Researcher: The target is the loader and inhibitor of G40P protein: MDSTEIISQLIQRRKDLHPDDPAIQEIWNEMVEVLKDNEEKTISLFNSSSKEELYWLSEIFEDLSFEFQSKKLIDCLLELQEKSPDIDMEDDILYAKESMNNDQ

The starting antibody Fv is: VH: QVQLVQSGAEVKKPGSSVKVSCKASGYTFNRYATSWVRQAPGQGLEYLGIILQRVGVANYNEKFKGRVTITADKSTSTAYMELSSLRSEDTAVYYCAREGGKKSKGPGDGDVWGQGTMVTVSS VL: DVVMTQSPLSLPVTLGQPASISCRSSQSLDEFVFEIDFYWFQQRPGQSPRRLIYKVSNRASGVPDRFSGSGSGTDFTLKISRVEAEDVGVYYCMQRLQRQRTFGQGTKLEIK

How does it sit?

Modeller: Against an acidic, largely helical surface. Its heavy chain (HC) brings basic side chains to target Glu62, Asp63 and Asp92, and its light chain (LC) reaches Asp91 and Glu98. Numbering is sequential along each chain, and residues without HC or LC belong to the target. All structures and outcomes here are computed predictions, not measurements.

Researcher: In CDR-H2, HC Leu52 rests against Glu62, Tyr95, Glu98 and Ser99. In CDR-H3, HC Lys102 salt-bridges Glu62 and Asp92. Do HC L52K and K102R together improve recognition?

Modeller: No, predicted recognition worsens. No reliable pose emerges, and this design cannot separate the swaps.

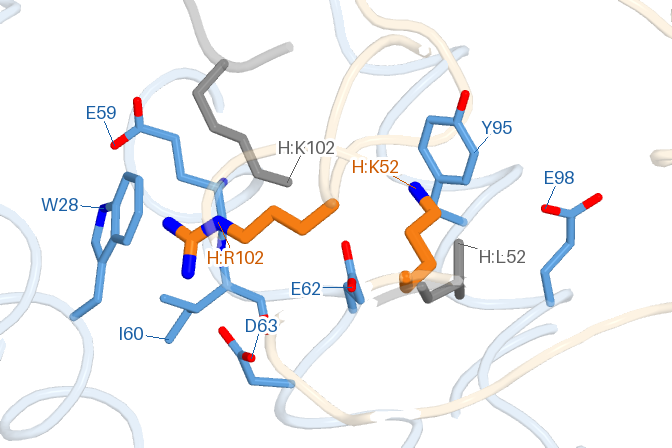
HC L52K and K102R are overlaid on the parent pose near Glu62 and Tyr95, with old side chains gray, new ones orange and target residues blue. Only one of the repeated predictions is pictured each time, with dashes for its possible hydrogen bonds; the text goes by what most predictions agree on, which may be fewer bonds.

Researcher: Before I order HC L52Y, replacing that same leucine, does it hurt binding?

Modeller: Yes, predicted binding suffers greatly, with no dependable pose. The ring may be too bulky for the leucine's space.

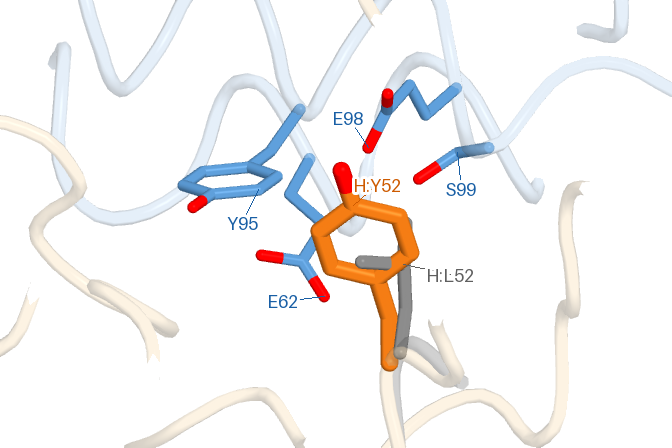
HC L52Y is overlaid on the parent pose near Glu62, Tyr95 and Glu98.

Researcher: LC Phe34 in CDR-L1 touches Pro85, Asp86 and Glu90, and HC Ser104 in CDR-H3 touches Pro19. With LC F34W and HC S104A, would binding suffer?

Modeller: Yes, modelled binding suffers. The placement is uncertain, so contacts cannot explain why.

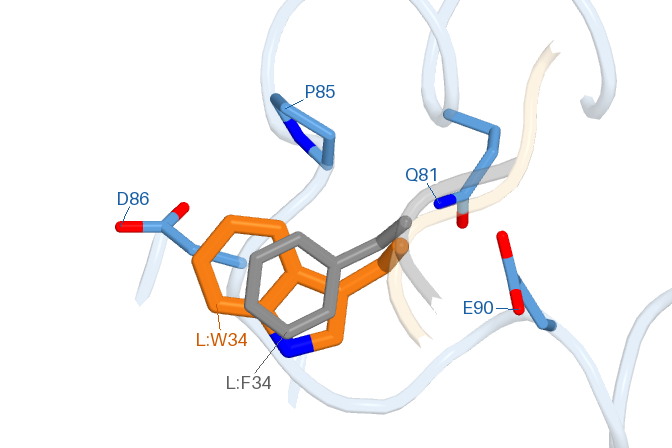
LC F34W is shown with Gln81, Pro85, Asp86 and Glu90.

Researcher: LC Arg101 in CDR-L3 salt-bridges Glu98. Does LC R101M lose or gain affinity?

Modeller: It loses predicted affinity. The pose changes and methionine finds no lasting contact, suggesting the charge pair helps position the antibody.

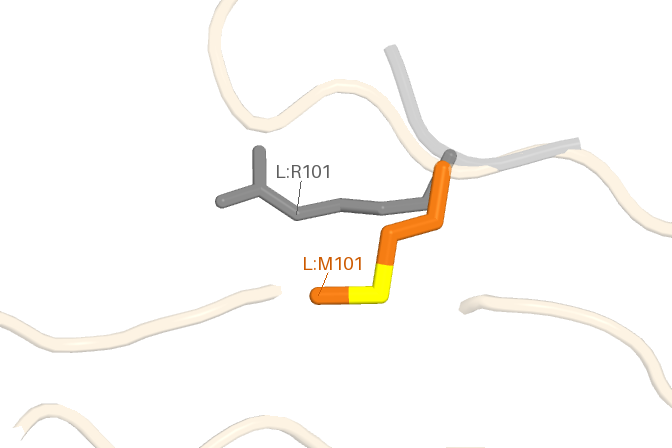
LC R101M is shown with the parent overlaid on the new pose.

Researcher: Besides its salt bridges, HC Lys102 contacts Trp28 and the Glu59 backbone. Would HC K102R alone bind better or worse than the parent sequence?

Modeller: Neither; the prediction is about the same. Arginine keeps those partners except Asp92, while HC Lys103 loses its Asp88 bridge. Retaining the charge seems sufficient, which points to HC L52K as the earlier pair's problem.

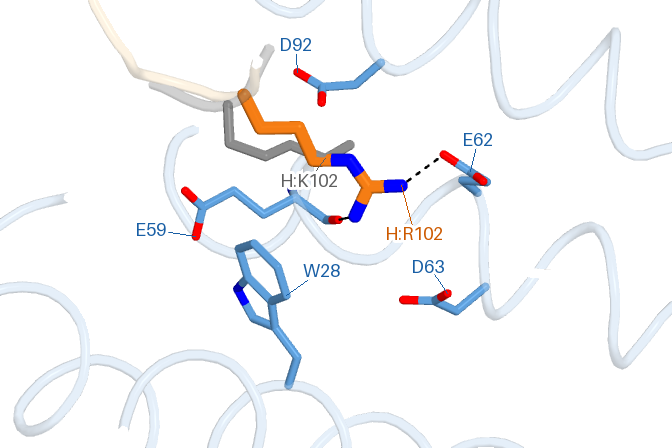
HC K102R is shown with Trp28, Glu59, Glu62 and Asp92.

Researcher: Report the expected outcome of HC L52Q, at the leucine touching Glu62 and Tyr95.

Modeller: Likely much impaired, with no convincing pose. Charged, aromatic and polar replacements all fare poorly, so this spot probably prefers a moderately sized aliphatic group.

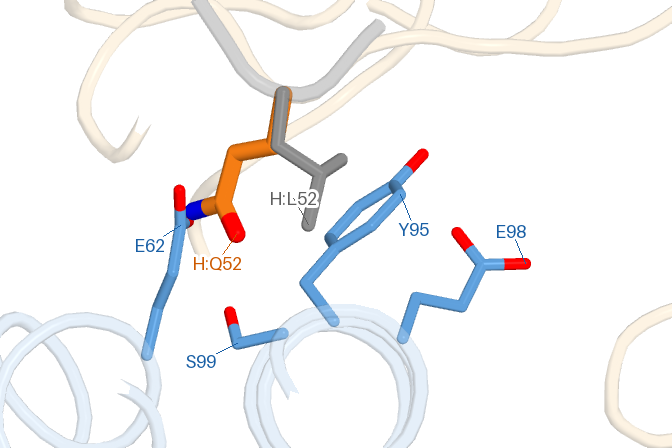
HC L52Q is overlaid on the parent pose near Glu62, Tyr95 and Ser99.

Researcher: In CDR-H2, HC Arg54 salt-bridges Asp63, and HC Val55 lies against Glu62, Asp63 and Phe66. Do HC R54N and V55K improve recognition?

Modeller: No, computed recognition worsens. In an altered pose, the asparagine has no stable partner and the lysine meets Glu98. Losing either the bridge or the valine's packing could be responsible.

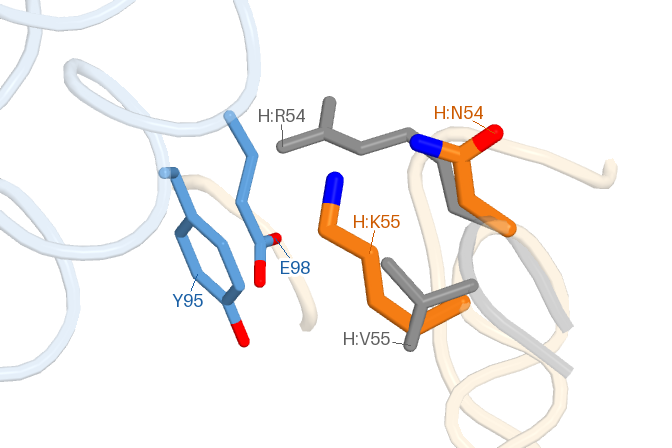
HC R54N and V55K appear near Tyr95 and Glu98, with the parent overlaid on the new pose.

Researcher: LC Val33 in CDR-L1 only grazes Glu90. Before I order LC V33P, does it hurt binding?

Modeller: No, it is predicted to help, and joins the parent sequence. Proline nestles against Gln81 and Glu82, while LC Phe34 gains packing with Leu78 and Glu90. HC Lys103 trades its Asp88 bridge for a hydrogen bond to the Tyr55 backbone. Proline's restricted backbone may shape the loop to fit the helix.

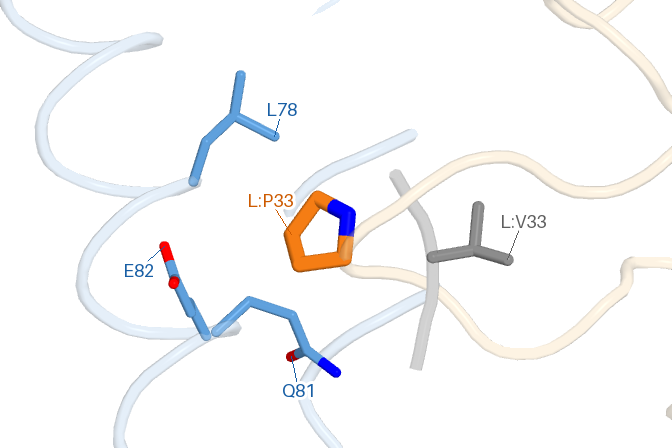
LC V33P appears near Leu78, Gln81 and Glu82, with the parent overlaid on the new pose.

Researcher: HC Lys103 in CDR-H3 bridges to Asp92, and LC Arg96 in CDR-L3 to Asp91. With HC K103R and LC R96K, would binding suffer?

Modeller: Yes, predicted binding suffers severely, and the pose is unresolved. Both swaps preserve charge, so shape probably matters at one site or both.

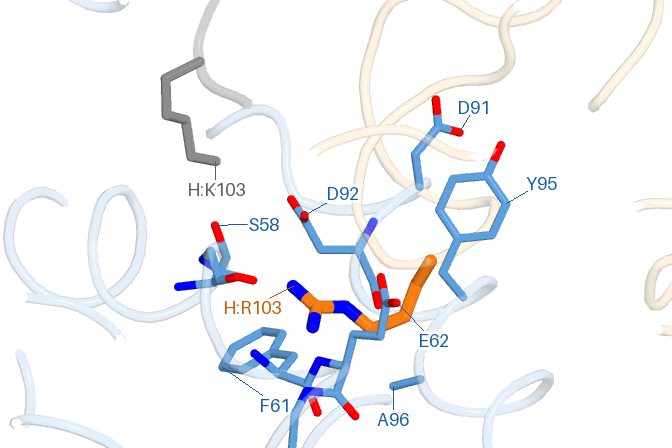
HC K103R is overlaid on the parent pose near Ser58, Glu59 and Asp92.

Researcher: HC Lys103 also hydrogen-bonds Ser58 and the backbones of Tyr55 and Asp88. Does HC K103N lose or gain affinity?

Modeller: It loses modelled affinity. That network gives way to a hydrogen bond with Arg14, presumably because asparagine lacks lysine's reach and charge.

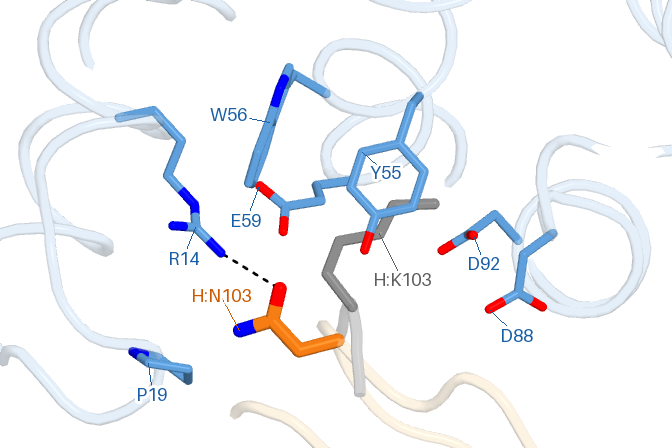
HC K103N is shown with Arg14, Tyr55, Asp88 and Asp92.

Researcher: HC Arg54 contacts Trp28, Glu59 and Asp63, while LC Asp37 in CDR-L1 brushes Leu94. Would HC R54K with LC D37V bind better or worse?

Modeller: Worse than the parent sequence, by prediction. The pose shifts, with lysine meeting Glu62 and Tyr95 and valine finding no regular partner. Lysine may not reproduce arginine's broad hydrogen-bonding tip, though neither swap is isolated.

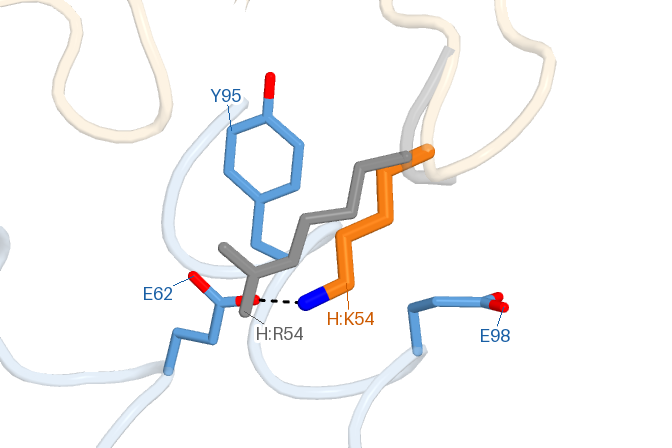
HC R54K appears near Glu62 and Tyr95, with the parent overlaid on the new pose.

Researcher: LC Phe34 now sits among Leu78, Glu90, Ile93 and Leu94, the last also grazed by LC Asp37. Report the expected outcome of LC F34Y with D37G.

Modeller: Likely much impaired. Tyrosine keeps that packing except at Leu94, and glycine makes no persistent contact. Hydrogen bonds from HC Arg31 to the Asp21 backbone and HC Glu99 to Tyr95 disappear, while LC Arg99 gains one to Asn102. These changes hardly explain so large a drop; a hydroxyl in hydrophobic surroundings or a looser loop might.

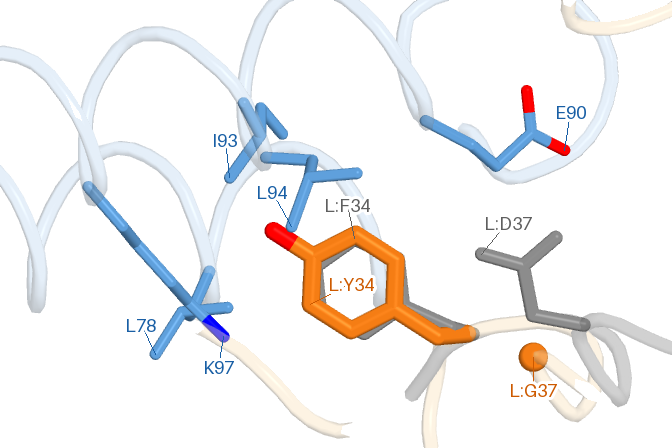
LC F34Y and D37G are shown with Leu78, Ile93 and Leu94.

Researcher: Does HC R54Y, replacing the arginine that meets Trp28 and Asp63, improve recognition?

Modeller: No, predicted recognition worsens sharply, leaving no trustworthy pose. An aromatic ring apparently cannot replace arginine's charge and geometry.

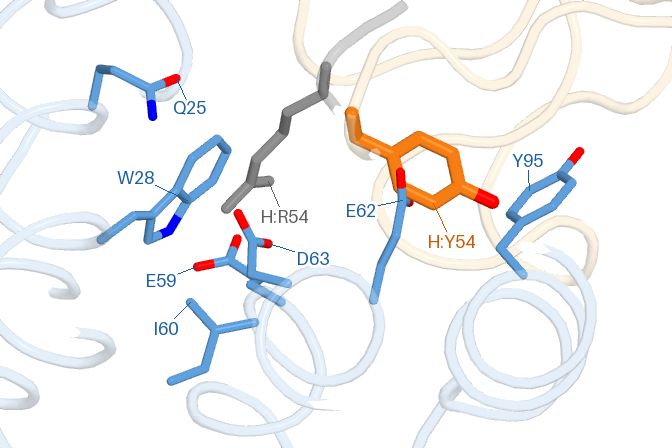
HC R54Y is overlaid on the parent pose near Trp28, Glu59 and Asp63.

Researcher: HC Asn30 in CDR-H1 hydrogen-bonds Gln25. Before I order HC N30I, does it hurt binding?

Modeller: No, it helps in the prediction and enters the parent sequence. Isoleucine leans against Gln25 and Trp28. HC Arg31 exchanges its Asp21 backbone bond for an Asp20 salt bridge, and HC Lys103 regains its Asp88 bridge. Nonpolar contact with the tryptophan plausibly outweighs the lost hydrogen bond.

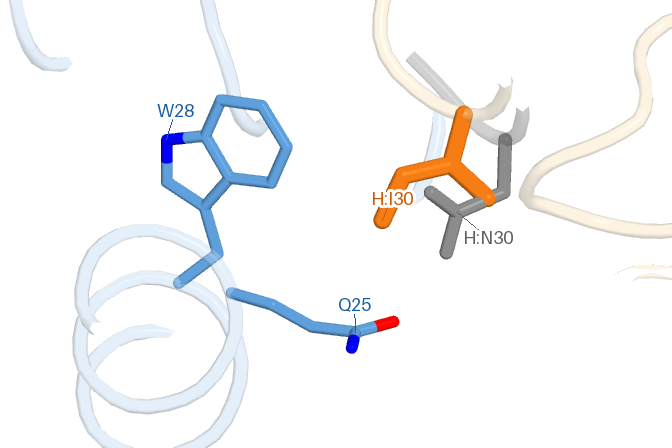
HC N30I is shown with Gln25 and Trp28.

Researcher: HC Gln53 in CDR-H2 has no consistent partner. With HC Q53P, would binding suffer?

Modeller: No, it is expected to hold steady, and the parent sequence stays unchanged. Proline touches Glu62 and Tyr95, and the adjoining backbone hydrogen-bonds Glu62. Losses elsewhere may offset this: HC Arg31 leaves Trp28, HC Glu99 its Tyr95 bond, and HC Lys103 its Asp88 bridge.

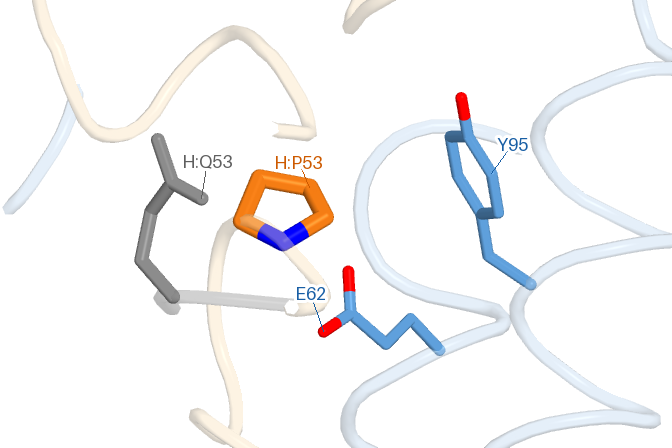
HC Q53P is shown with Glu62 and Tyr95.

Researcher: HC Pro107 in CDR-H3 skims Asp20, while LC Arg96 bridges to Asp91 and hydrogen-bonds Tyr95. Does HC P107G with LC R96K lose or gain affinity?

Modeller: It gains predicted affinity, and both swaps are kept. Glycine has no firm contact, and lysine retains only Asp91. HC Arg54 adds packing with Glu62, but HC Lys102 loses its Asp92 bridge and HC Asp109 nears the like-charged Asp91. The contacts do not explain the gain, and neither swap can take sole credit.

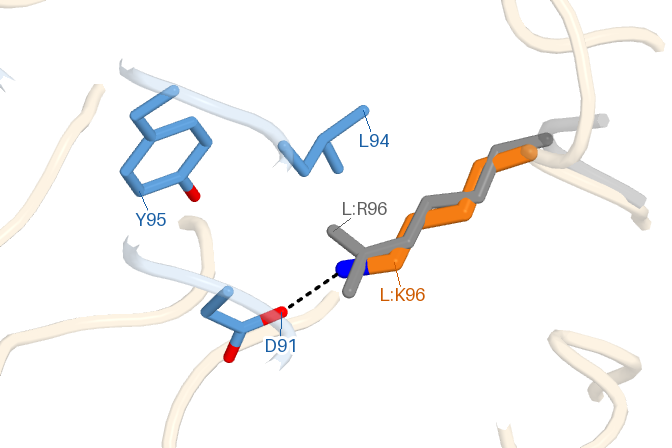
LC R96K is shown with Asp91, Leu94 and Tyr95.

Researcher: Which design ranks highest overall?

Modeller: The one carrying HC N30I and P107G with LC V33P and R96K. Its interface is confidently modelled, and it is predicted to bind far better than the start: VH: QVQLVQSGAEVKKPGSSVKVSCKASGYTFIRYATSWVRQAPGQGLEYLGIILQRVGVANYNEKFKGRVTITADKSTSTAYMELSSLRSEDTAVYYCAREGGKKSKGGGDGDVWGQGTMVTVSS VL: DVVMTQSPLSLPVTLGQPASISCRSSQSLDEFPFEIDFYWFQQRPGQSPRRLIYKVSNRASGVPDRFSGSGSGTDFTLKISRVEAEDVGVYYCMQKLQRQRTFGQGTKLEIK

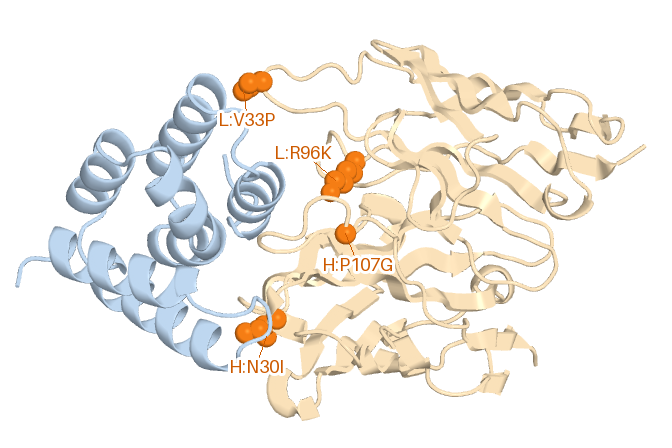
The final complex shows the target in pale blue and the binder in pale orange, with changed side chains as orange spheres.

Researcher: What does this target want from a binder?

Modeller: The predictions favor well-placed positive charges: HC Arg54 at Asp63, HC Lys103 at Asp92 and LC Arg101 at Glu98. Either lysine or arginine appears workable at HC 102, facing Glu62, and at LC 96, facing Asp91, though lysine there is supported only alongside HC Gly107.

They also favor nonpolar packing: HC Leu52 against Tyr95, HC Ile30 against Trp28, LC Pro33 against Gln81 and Glu82, and probably LC Phe34 against Leu78 and Ile93.

They argue against polar or bulky replacements at HC 52, and against removing the charge at HC 54, HC 103 or LC 101. Even charge-preserving swaps look risky at HC 54 and HC 103, although that evidence comes from paired swaps.